Researcher: Which surface does this minibinder cover on its target, the glutaredoxin-like domain-containing protein PA3033 from Actinomycetota?

Target sequence: MKIVIYGKPGCHLCDDARAVLERVGAPFEEIDITTDDALHAAYLERIPVIAIDGEEHFEFFVDEAALRALLSKVALDEDRRARSHGG

Starting binder, 65 residues: PSAREMIEAWPDDPQYIIGVVMRFVNELGDDLDEARFLKERLLKNVPGVSQRIIDKINARIAKLQ

Modeller: Mostly loops. The site comprises target K8, G10 and C11, the stretch from L44 to I47, and the aromatic pair F60 and F61, along with H12 and L13 in a helix. All structures and outcomes here come from computation, not measurement.

Researcher: Binder W10 sits in a loop against target H12. Does W10->Y bring stronger binding than the starting design?

Modeller: No, predicted binding is about the same, so the starting design remains the current lead. Tyrosine also rests against H12, suggesting that either aromatic side chain can supply this contact.

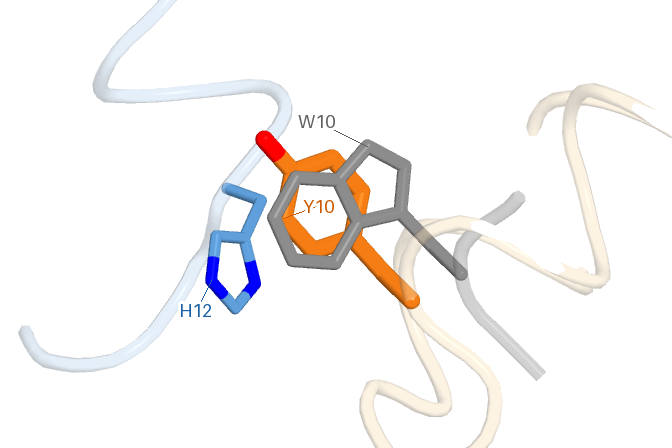
W10->Y beside target H12, with the old side chain in gray, the new one in orange and target residues in blue. Here and below, any dashes link polar atoms that lie close in one sampled model; a bond that most other predictions lack is treated as absent in the text.

Researcher: Q15, in the binder's second helix, contacts target I47. Is Q15->S tolerated without loss of affinity?

Modeller: Yes, and predicted affinity even improves, making this mutant the current lead. Serine keeps the I47 contact, and binder D13 gains a further hydrogen bond to target H12. The shorter side chain may let the neighbouring loop settle more snugly.

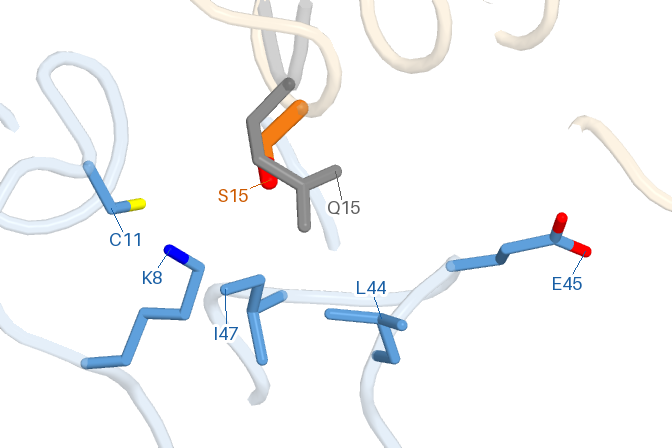
Q15->S among target K8, C11, L44, E45 and I47.

Researcher: Back to the binder tryptophan against target H12. Is it true, as my colleague thinks, that W10->L binds more poorly than the current lead?

Modeller: Yes, the prediction agrees, and tryptophan stays. Leucine makes no consistent target contact, and binder M6 loses its contact with target F61. A flat ring probably meets the histidine better than a branched aliphatic chain.

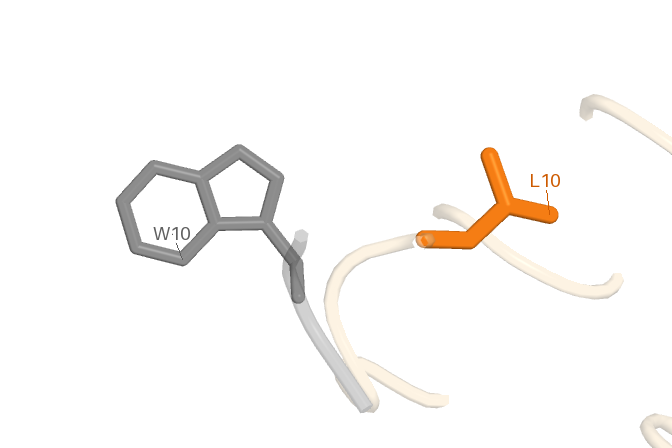
W10->L, with the old binder superimposed on the new pose.

Researcher: Binder V49, in a loop, only grazes target E45. For V49->H, which way does binding move, if at all?

Modeller: Downward: modelled binding deteriorates, so valine is kept. Histidine brushes E45 just as lightly, and the contacts do not explain the loss.

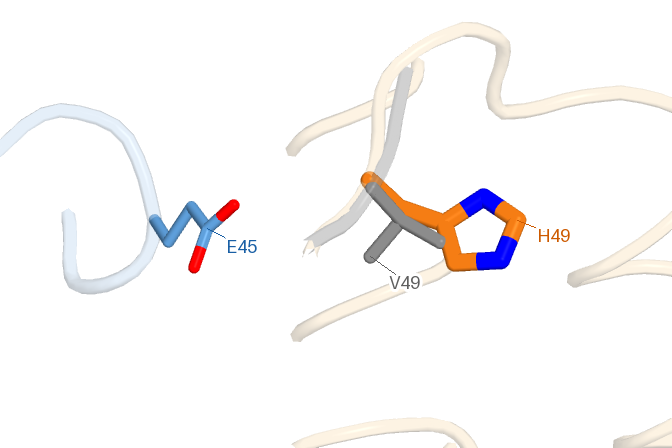
V49->H near target E45.

Researcher: Binder loop residue D13 hydrogen-bonds to target H12, including its backbone. Can D13->L out-bind the current lead?

Modeller: No, it is predicted to fall far short, and D13 stays. The mutant cannot be placed reliably on the target, so its contacts are unknown. A leucine side chain cannot accept hydrogen bonds, which suggests that an anchor is lost.

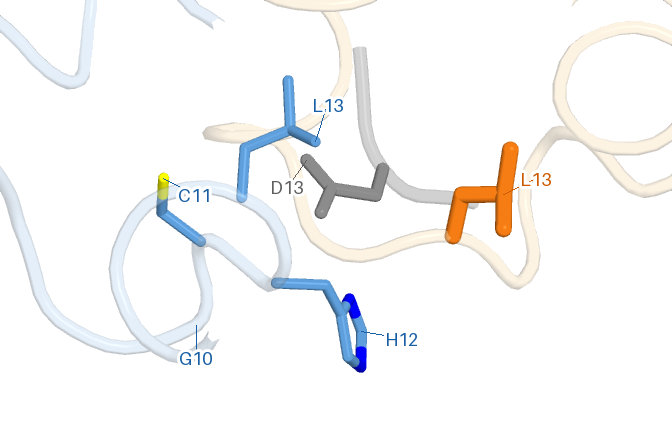
D13->L overlaid on the earlier design's pose, with target G10, C11, H12 and L13.

Researcher: Binder G48 lies in a loop, just within reach of target E45. Does G48->K strengthen binding?

Modeller: No, computed binding roughly matches the current lead, which keeps its glycine. Lysine forms no lasting target contact, so a positive charge near E45 apparently does not guarantee a salt bridge.

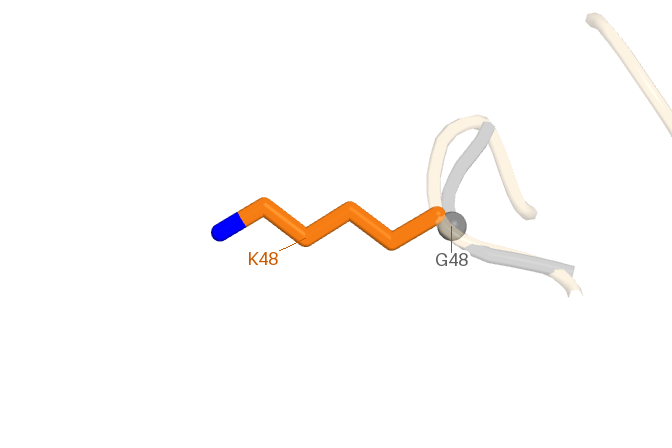
G48->K, with no target residue close enough to draw.

Researcher: M22, in the binder's second helix, lies against target F60. Is M22->F tolerated without loss of affinity?

Modeller: No, predicted affinity drops, and methionine stays. Phenylalanine still contacts F60, but its rigid ring may fit that surface less well than a flexible methionine.

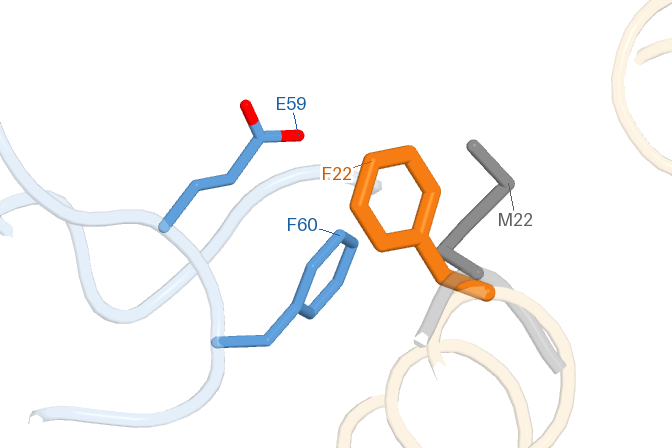
M22->F beside target E59 and F60.

Researcher: The current lead carries S15, with W10 still against target H12. My colleague expects W10->Y to bind more poorly in this background. Is that so?

Modeller: No, it is predicted to bind more strongly and becomes the current lead. Tyrosine keeps the H12 contact, so the contacts alone do not explain the gain. The same substitution is neutral alongside Q15, so perhaps S15 positions the loop to suit the smaller ring, though variation between predictions could also contribute.

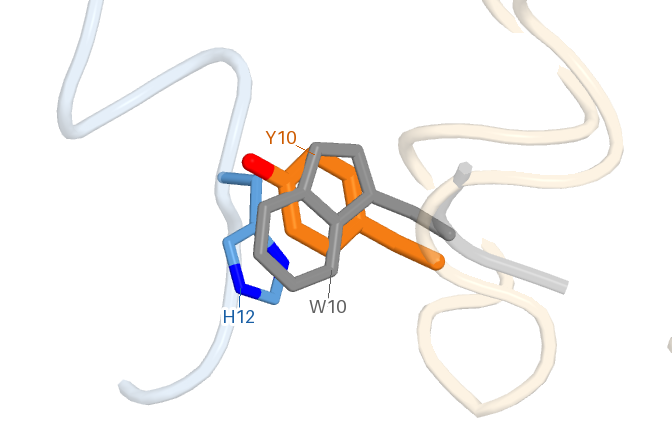
W10->Y next to target H12.

Researcher: M22->K replaces the binder methionine resting on target F60. What is the direction of any change in binding?

Modeller: Steeply downward in the prediction, so M22 remains. Lysine still touches F60 and adds a hydrogen bond to the backbone of target E45, but the current lead's salt bridge between binder R52 and E45 disappears. That loss, and the cost of placing a charge against a hydrophobic ring, probably outweigh the new bond.

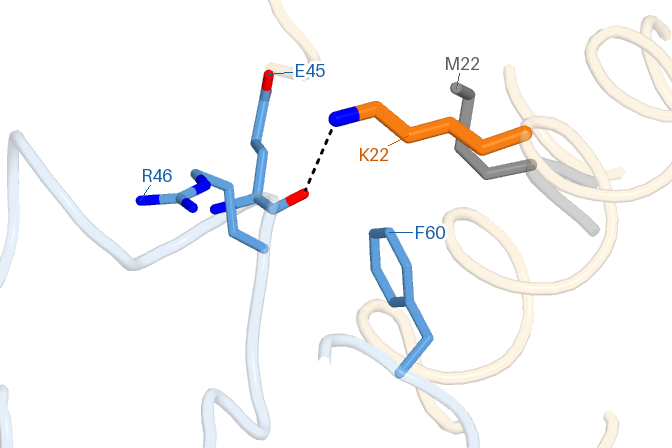
M22->K with target E45, R46 and F60.

Researcher: With Y10 in place, binder D13 still hydrogen-bonds to target H12. Can D13->L out-bind this lead?

Modeller: No, its modelled binding falls far short, and aspartate is retained. Again no trustworthy bound arrangement emerges, so Y10 seems unable to make up for the missing hydrogen bonds.

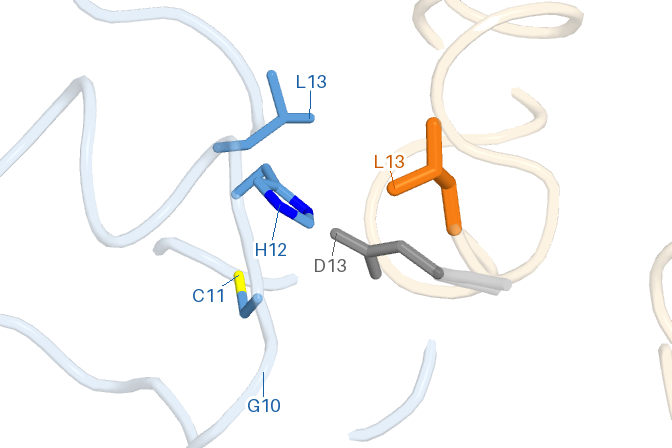
D13->L placed on the earlier design's pose, beside target G10, C11, H12 and L13.

Researcher: A62, in the binder's fourth helix, has no regular contact with the target. Does A62->K bring stronger binding?

Modeller: Yes, stronger binding is predicted, and K62 joins the current lead. Lysine has no regular target contact either, so the interface offers no explanation. An indirect effect on the helix or on overall charge is possible.

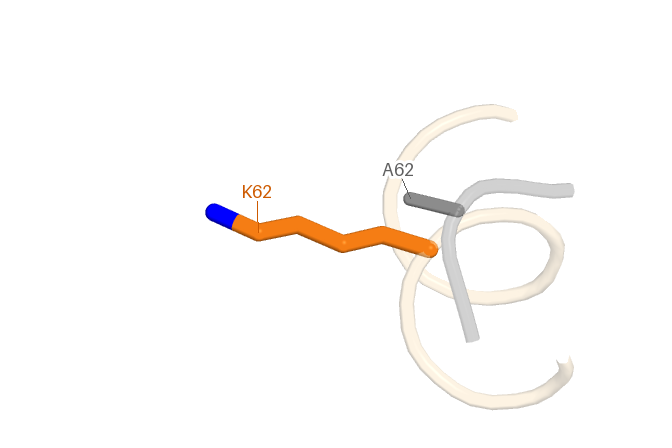
A62->K, with no target residue near enough to show.

Researcher: Binder D13 now both leans on target H12 and hydrogen-bonds to it. Is D13->K tolerated without loss of affinity?

Modeller: No, much of the predicted affinity is lost, and D13 stays. Lysine holds no stable target contact. It is longer, oppositely charged and a hydrogen-bond donor, whereas this spot appears to need a short acceptor.

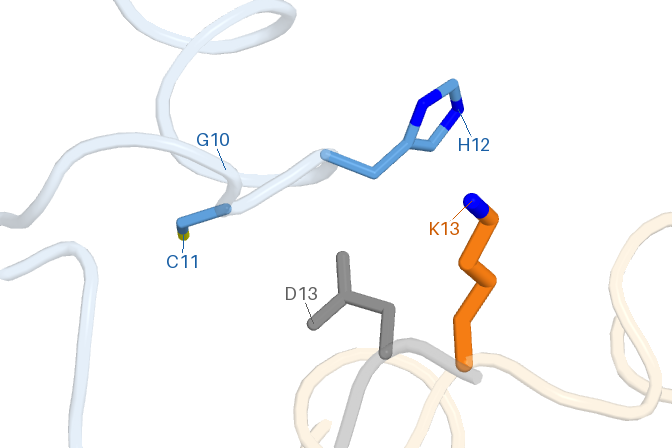
D13->K near target G10, C11 and H12.

Researcher: D13->L replaces that same partner of target H12, now in the binder carrying K62. Does it bind more poorly, as my colleague thinks?

Modeller: Yes, far more poorly by prediction, so the current lead stands. Its placement on the target is once more uncertain. The same result in three backgrounds suggests a dependence on aspartate that gains elsewhere do not relieve.

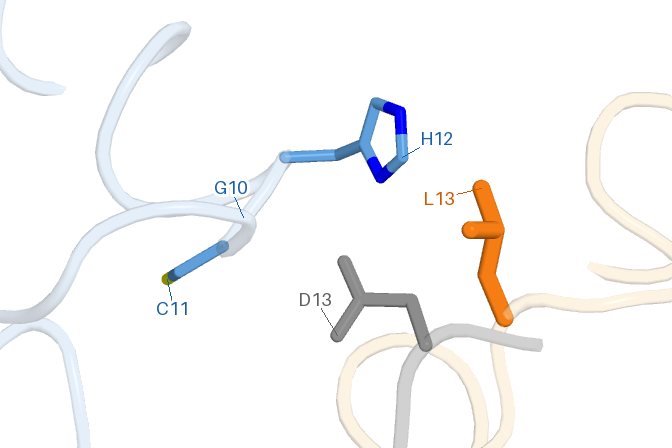
D13->L superimposed on the earlier design's pose, with target G10, C11 and H12.

Researcher: Binder S15 sits against target I47. For S15->F, does binding go up, go down or hold level?

Modeller: Predicted binding goes down sharply, and serine is kept. Phenylalanine reaches target K8 and L44 as well as I47, but touching more residues need not mean a better fit. Its bulk may prevent the second helix from seating properly.

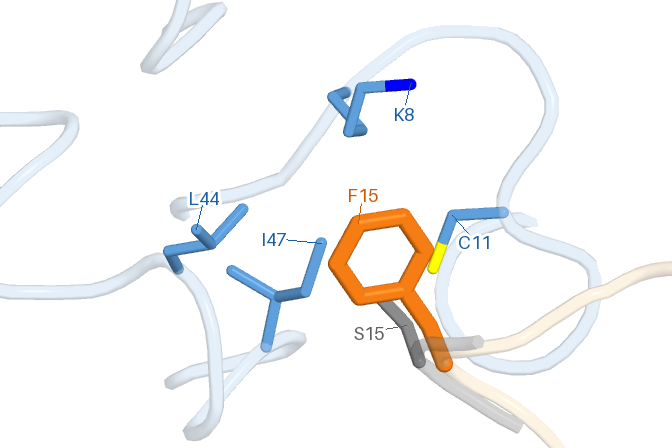
S15->F among target K8, C11, L44 and I47.

Researcher: At that same binder position against target I47, can S15->A out-bind the current lead?

Modeller: No, it is computed to fall far short, so S15 stays. Alanine still contacts I47, so small size alone seems insufficient. The serine hydroxyl may support local polar interactions, although no hydrogen bond from it to the target is evident.

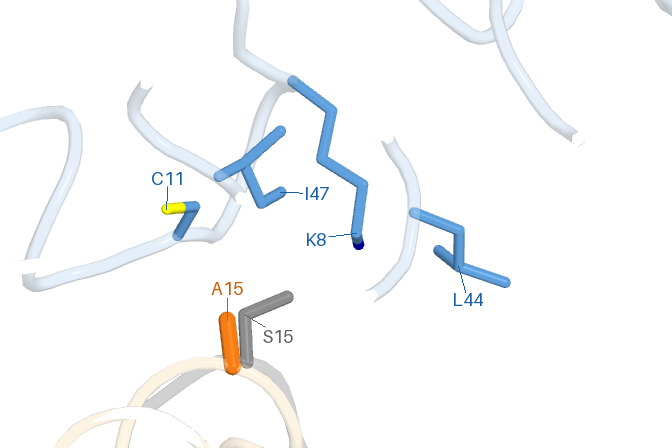
S15->A among target K8, C11, L44 and I47.

Researcher: E8, in the binder's first helix, makes no persistent target contact. Does E8->L bring stronger binding?

Modeller: Yes, modelled binding strengthens, and this mutant becomes the current lead. Leucine makes no persistent contact either, leaving the gain unexplained at the interface. It might stabilize the helix that carries binder M6.

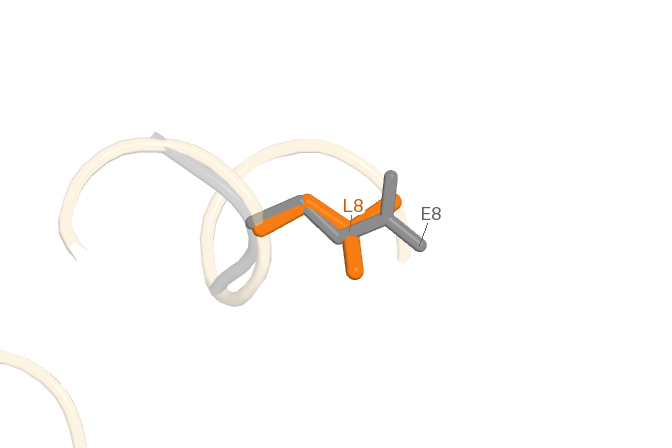
E8->L, with no target residue within drawing range.

Researcher: Which design is best overall?

Modeller: The one combining E8->L, W10->Y, Q15->S and A62->K. It is predicted to bind far better than the starting design, and its interface is modelled with confidence.

Final sequence: PSAREMILAYPDDPSYIIGVVMRFVNELGDDLDEARFLKERLLKNVPGVSQRIIDKINARIKKLQ

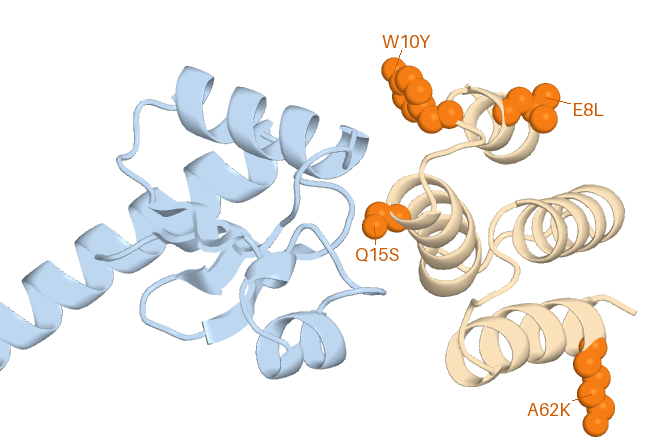
The whole final complex, with the target in pale blue, the binder in pale orange and side chains that differ from the start as orange spheres.

Researcher: What does this target want from a binder?

Modeller: At target H12, the predictions favor aspartate at binder position 13 for hydrogen bonding and an aromatic ring at 10, preferably tyrosine once S15 is present. Against target I47, they favor a small polar serine at 15, and against target F60, a flexible, uncharged methionine at 22.

The remaining interface has binder M6 and R23 on target F61, binder Y16 on target L13, and binder I18 on target E45 and F60. Binder S50 hydrogen-bonds to E45, and binder R52 forms a salt bridge with it. These positions are not varied, so their preferences remain open. Binder L8 and K62 improve predicted binding without any evident direct contact.

In the binder, the predictions argue most strongly against leucine or lysine at 13, phenylalanine or alanine at 15, and lysine at 22. They also disfavor leucine at 10, phenylalanine at 22 and histidine at 49.